# Fitting a nanobody to the B5 domain of phenylalanine-tRNA ligase

A helical surface that mixes hydrophobic and charged side chains poses a chemical problem: a binder must cover the nonpolar patches while compensating any polar groups it shields from water. The target here, the B5 domain of the phenylalanine-tRNA ligase beta subunit from Staphylococcus haemolyticus, presents such a surface, bordered by loops.

Target sequence: SFVTPIDITAEKVNKTIGFNLSNDEIQSIFRQLGFETTLKGETLTVNVPSRRKDITIKEDLIEEVARIYGYDEIPS

Starting nanobody (VHH): QVQLVESGGGLVQPGGSLRLSCVASGFTFDPDYIVEMGWFRQAPGKEREGLSRILFLPPPITSYSDSVKGRFTISRDNAKNTVYLQMNSLKPEDTAVYYCARILIRIASGERTYYWGQGTQVTVSS

The two are predicted to dock like this:
């Protein structure tokens, strides 16, 4: 069909970007991006629309979380 | 016309409390953006530092800098387009001008546009 499922854990996201986001918070970010997301145990399955050809692996999903959530830098 | 107006600053003794308010007006909903609001401060001779942020998602995501975690609480009232900063256990080191910011995060790119309030002075002194 029109989506590619990619599995990821909150643990992997948080270790990579240095935060402590909950499953609900990570799901909220993905859903805001238009990605249907389901949780089974500790694994989030993120359904990425085929129009997002730049998102093919979990590391790409982590970059999406990082660019939306951001870091504690303040522009002057 | 976009505006952010802070209020609630003043002089308080060490150990005291203040509640800051930030009223946002002139902003319209845009589904291409995620809204974040934040509190920042700048003491004389120092750079502006971020204190707390709230990302307007369901559920909202809040965060705090280590310097204020446990003492300050961010909250919002959507009906009044207002965010608050409850500041407890104030110390002389908290003396600064406090700024509210509204941050528009473009969903497609992650690009951020900042809108700043004018600031409100908080002075913690005996």
């Amino acid at each position: 069909s029109f989506v590619t499922p990619i599995d990821i854990t909150a643990e992997k996201v948080n270790k990579t970007i240095g935060f402590n986001l909950s499953n609900d918070e990570i799901q909220s970010i993905f859903r805001q991006l238009g990605f249907e997301t389901t949780l089974k145990g500790e694994t989030l399955t993120v359904n990425v629309p085929s129009r997002r050809k730049d998102i093919t692996i979990k590391e790409d999903l982590i970059e999406e979380v990082a660019r939306i959530y951001g870091y504690d830098e303040i522009p002057s | 016309q976009v505006q952010l107006v802070e209020s609630g600053g003043g002089l308080v003794q060490p150990g005291g409390s203040l509640r800051l308010s930030c009223v946002a007006s002139g902003f319209t909903f845009d589904p291409d953006y995620i809204v974040e609001m934040g509190w920042f401060r700048q003491a004389p001779g120092k750079e502006r530092e971020g204190l707390s942020r709230i990302l307007f998602l369901p559920p909202p995501i809040t965060s705090y800098s280590d310097s204020v975690k446990g003492r300050f609480t961010i909250s919002r009232d959507n009906a009044k387009n207002t965010v608050y900063l409850q500041m407890n256990s104030l110390k002389p080191e908290d003396t600064a001008v406090y700024y509210c910011a509204r941050i528009l995060i473009r969903i497609a790119s992650g690009e951020r546009t900042y809108y700043w309030g004018q600031g409100t002075q908080v002075t913690v002194s005996s």

All structures and binding outcomes below are computational estimates, and none has been measured. Numbering runs sequentially along each chain, without an antibody scheme. Target residues are labelled as such, and all others belong to the binder, whose variable loops are CDR1, CDR2 and CDR3. The starting design is the first lead.

## Round 1: E36K/S109T/Y114K

E36K in CDR1, with S109T/Y114K in CDR3, is predicted to be neutral. Where E36 only grazed target Y69, K36 hydrogen-bonds to its backbone and forms a salt bridge with target E73. However, position 114 leaves target P75, and framework residues F40 and W116 leave target I74, perhaps offsetting the gain. The starting design stays.

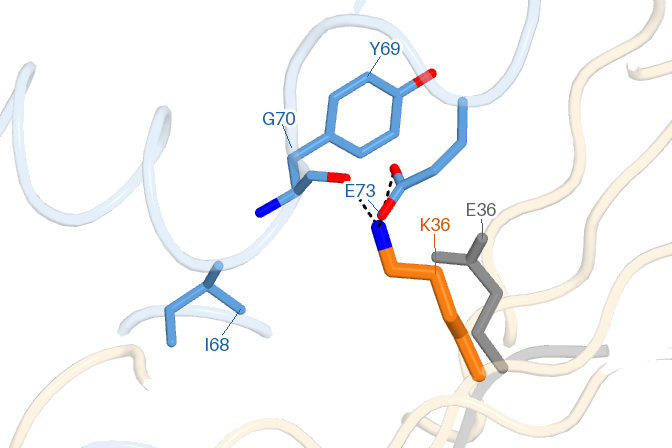
E36K beside target I68, Y69, G70 and E73, with the old side chain gray, the new one orange and target residues blue. Only one of the repeated predictions is pictured each time, with dashes for its possible hydrogen bonds; only those that persist from model to model count as bonds in the text.

## Round 2: L104D/Y114K

The CDR3 pair L104D/Y114K is expected to leave binding unchanged and is not kept. Neither residue at 104 makes steady target contact. At 114, packing against target P75 gives way to a salt bridge with target E73, while F40 and W116 again lose target I74.

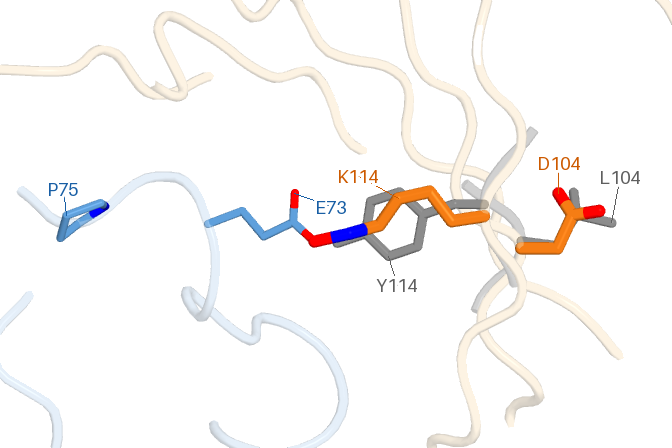
L104D/Y114K with target E73 and P75.

## Round 3: V35T/S109T

V35T/S109T is predicted to boost binding and becomes the current lead. Position 35 in CDR1 has no steady target contact before or after, position 109 still only brushes target R67, and W116 loses target I74. These contacts do not explain the gain.

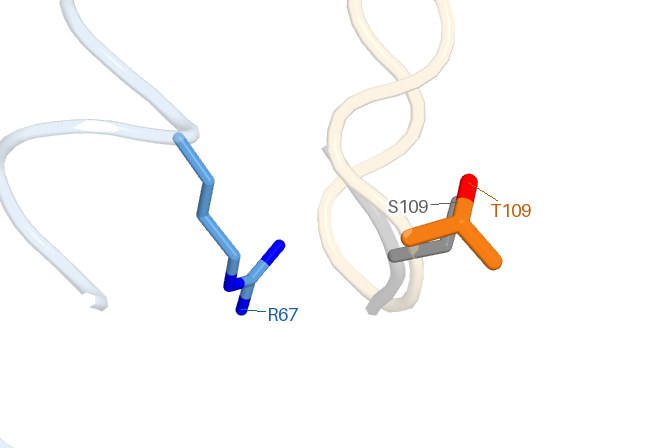
S109T near target R67.

## Round 4: P58F/A108E

P58F in CDR2 and A108E in CDR3 are together expected to help slightly, and both are carried forward. The backbone hydrogen bond at 58 shifts from target S28 to target R31, and I107 gains packing against target Q32. Position 108 remains at the fringe of target R67. Neither replacement can be credited separately here.

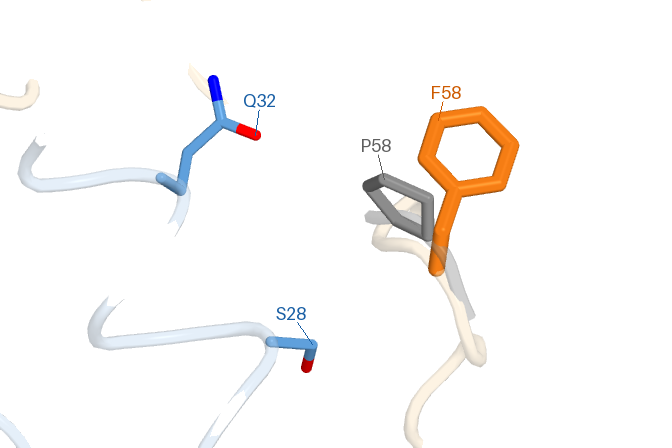
P58F with target S28 and Q32.

## Round 5: F58D/E108A

The prediction for F58D/E108A is neutral, so the current lead stands. D58 keeps the backbone hydrogen bond to target R31, suggesting that an aromatic ring is unnecessary there. Alanine at 108, like glutamate, scarcely reaches target R67.

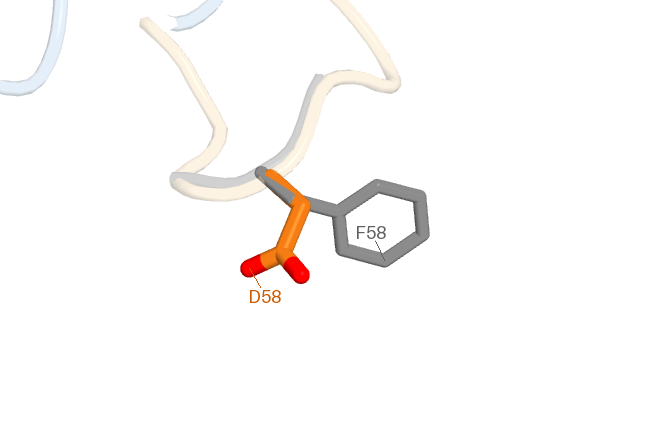
The F58D replacement, with no target residue close enough to draw.

## Round 6: R106P

R106P in CDR3 is expected neither to help nor to hurt and is set aside. Both residues make only marginal contact with target R67. Elsewhere, R53 in CDR2 gains a salt bridge with target D72, while F58 loses its bond to target R31.

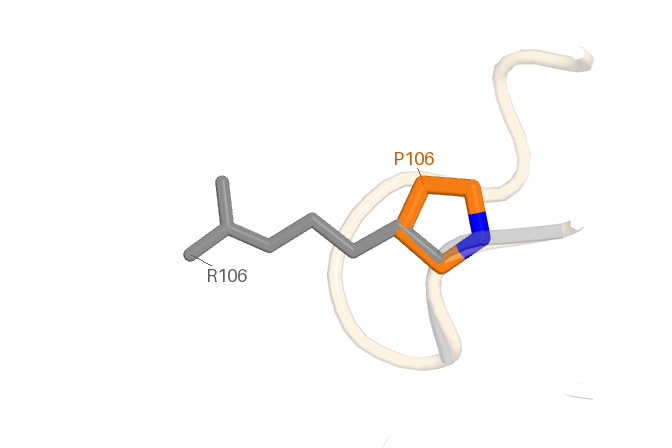
The R106P replacement, with no target residue close enough to draw.

## Round 7: E36A/R106P/Y114K

E36A/R106P/Y114K is predicted to be beneficial and becomes the current lead. Where Y114 only skimmed target E73, K114 forms a salt bridge with it, as does R112. Framework S63 gains a hydrogen bond to target Y69 and packing against target I74. Position 36 has no steady contact either way, and 106 stays peripheral.

Removing an acid and placing lysine beside an acidic target loop plausibly improves charge matching. Yet R106P alone and the earlier combinations containing Y114K are predicted to be neutral, so the credit belongs to the set.

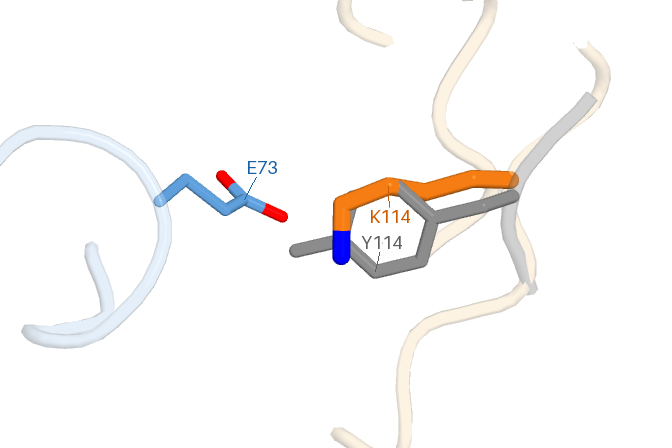
Y114K beside target E73.

## Round 8: A36Y/F56E/F58P

A36Y/F56E/F58P is predicted to be strongly deleterious and is discarded. Unlike alanine, Y36 reaches target D72 and hydrogen-bonds to it, but the R53 salt bridge to target E73 and the S63 bond to target Y69 disappear. In CDR2, position 58 loses its backbone bond to target R31, P59 loses its own to target S28, and 56 still lacks steady contact. The combination appears to disturb both regions.

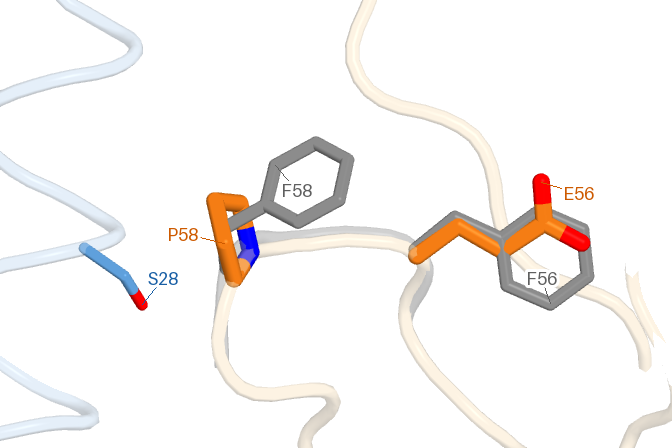
F56E/F58P with target S28.

## Round 9: F58N

Predicted binding is about the same with F58N, and phenylalanine stays. Asparagine gives up the backbone bond to target R31 and only grazes target S28 and R31, so that bond seems dispensable.

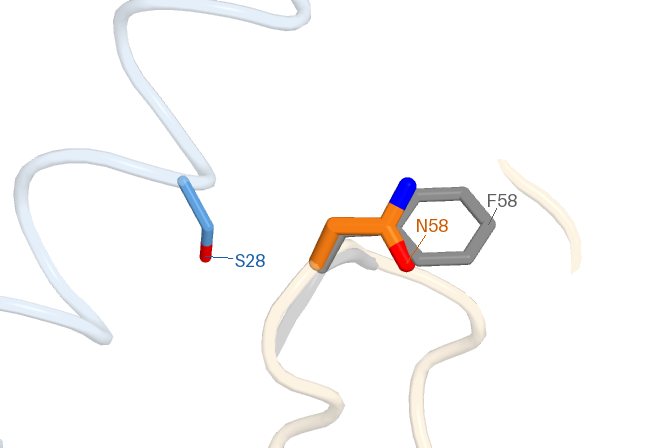
F58N near target S28.

## Round 10: F58P

On its own, F58P is expected to hurt, and it is rejected. The backbone hydrogen bond at 58 moves from target R31 to target S28, while neighbouring P59 loses its bond to that serine. Proline restricts backbone geometry and may alter how this loop meets the helix.

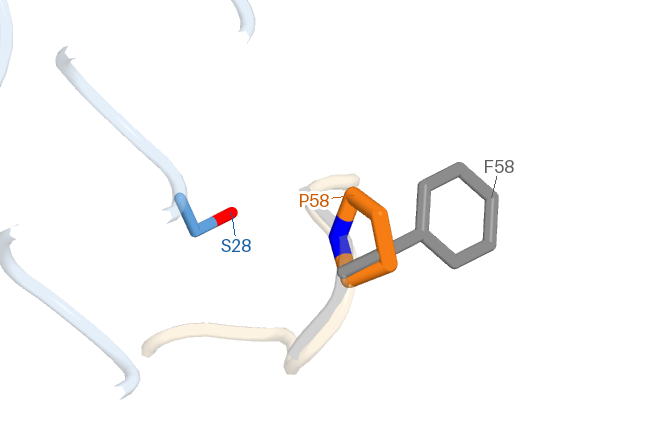
F58P near target S28.

## Round 11: I61L/E108D

I61L/E108D is predicted to be neutral, leaving the current lead in place. In CDR2, leucine preserves the packing of isoleucine against target E25, I29 and Y69 and adds target L21. D108 trades a glancing contact with target R67 for salt bridges to target R51 and R52. Possibly offsetting this, P59 loses target D24 and S28, and R112 loses its bond to target I68.

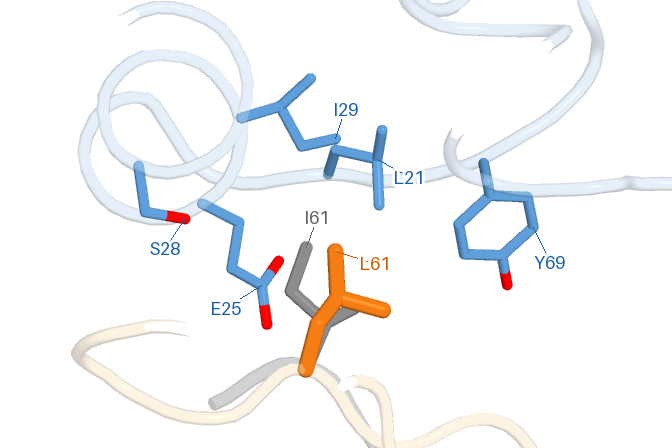
I61L among target L21, E25, S28, I29 and Y69.

## Round 12: F56V/E108A

Little change in binding is expected from F56V/E108A, which is not adopted. Position 56 lacks steady target contact and 108 only brushes target R67, before and after, which may explain why smaller side chains are tolerated.

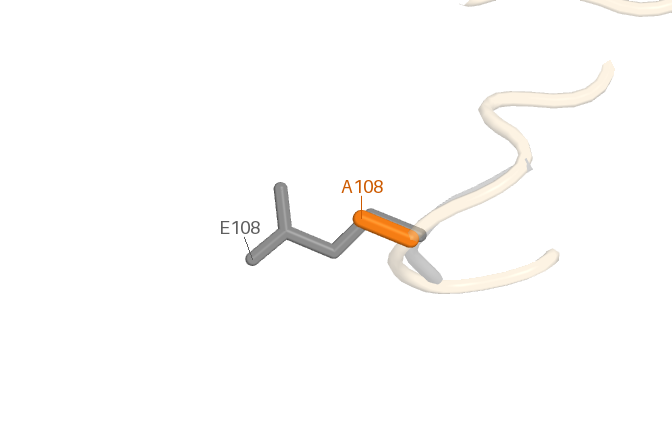
The E108A replacement, with no target residue close enough to draw.

## Round 13: F58P/K114Y

F58P/K114Y is predicted to have no clear effect, and the current lead is retained. P58 again bonds to target S28 at the expense of P59, so that exchange cannot fully explain round 10. Y114 replaces the salt bridge to target E73 with a hydrogen bond and keeps the packing. The cost of proline apparently depends on context.

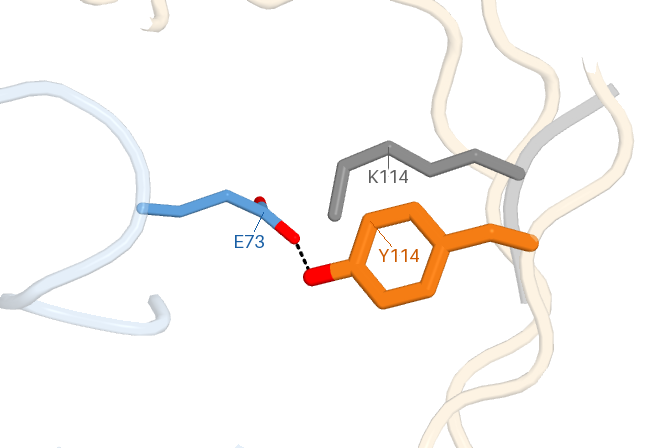
K114Y beside target E73.

## Round 14: G110Y/R112K

In CDR3, G110Y/R112K is predicted to diminish binding sharply and is dropped. Y110 only skims target D54 and R67, adding little to the contact glycine made. K112 forms salt bridges with target D72 and E73 but loses the hydrogen bonds from arginine to the backbone of target R67, I68 and Y69.

The broad guanidinium group of arginine can span neighbouring carbonyls at a helix end, which the amine of lysine does less readily. This is a likely cause, although losing the flexibility of glycine may contribute.

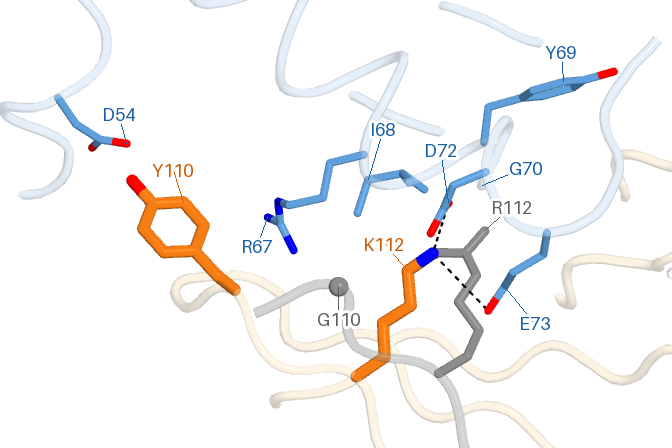
G110Y/R112K with target D54, R67, I68, Y69, G70, D72 and E73.

## Round 15: P59S/R112V

P59S/R112V is expected to hurt, so neither replacement is kept. S59 retains the backbone bond to target S28 but loses the packing of proline against target D24 and E25. The short, nonpolar V112 gives up both the bonds to the helix backbone and the salt bridge with target E73. This again suggests a role for arginine, without isolating it.

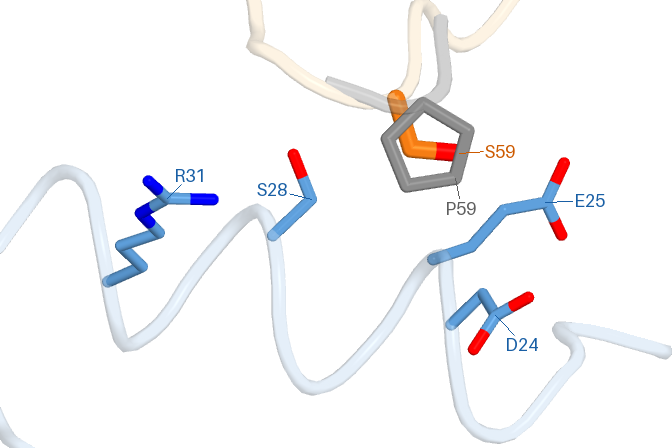
P59S with target D24, E25, S28 and R31.

## Round 16: I107K

I107K in CDR3 is predicted to be slightly beneficial and joins the current lead. Lysine keeps the packing against target L33 and the backbone bond to target R67, while adding packing against target Q32 and a hydrogen bond to its backbone. Its methylene chain probably substitutes for isoleucine while its amine reaches a carbonyl.

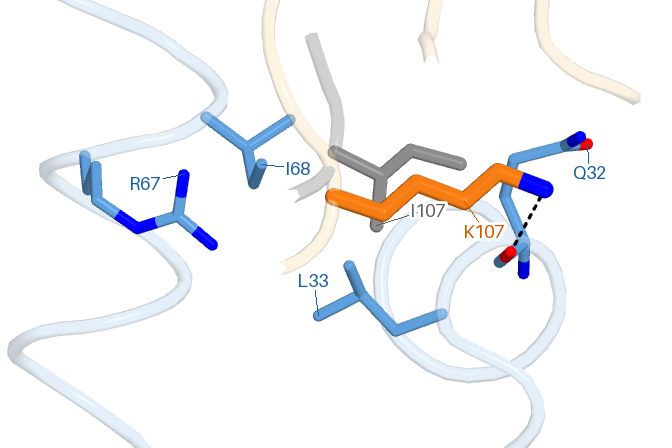
I107K with target Q32, L33, R67 and I68.

## What the target asks of a binder

The best design overall carries V35T/E36A/P58F/R106P/I107K/A108E/S109T/Y114K. It is predicted to bind far better than the starting nanobody, and its interface is modelled with confidence.

Final sequence: QVQLVESGGGLVQPGGSLRLSCVASGFTFDPDYITAMGWFRQAPGKEREGLSRILFLFPPITSYSDSVKGRFTISRDNAKNTVYLQMNSLKPEDTAVYYCARILIPKETGERTKYWGQGTQVTVSS

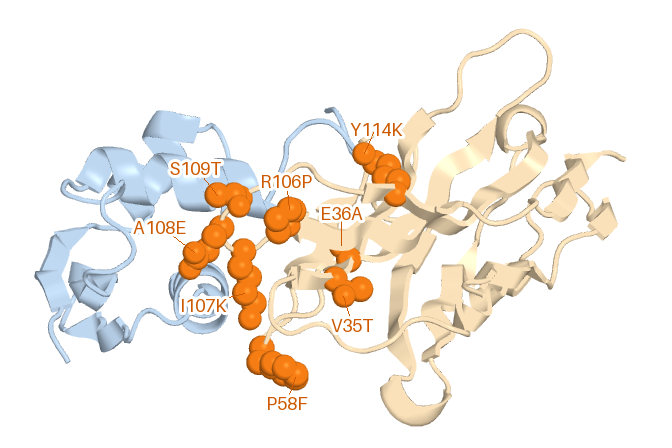
The final complex, with the target pale blue, the binder pale orange and side chains that differ from the start as orange spheres.

The predictions favor a hydrophobic centre with polar anchors around it. Binder I34, L55, L57, I61 and I105 cover the helical patch around target I29, Q32, I68 and Y69, with P59 against target D24 and S28. Arginine at 112 appears best suited to the backbone of target R67 through Y69, and a long side chain ending in a hydrogen-bond donor is slightly preferred at 107.

Around target E73, the favored design places the basic side chains R53, R112 and K114, although tyrosine at 114 can also engage it. E108 pairs with target R51 in the final model, but alanine there is tolerated in earlier leads. Position 58 accepts aromatic, acidic or amide side chains.

The predictions argue against proline at 58 in most settings tried. They also discourage replacing R112 or adding bulk at 36 or 110, though those warnings rest on combined replacements. An added salt bridge is no assurance of better predicted binding when existing packing or hydrogen bonds are lost along the way.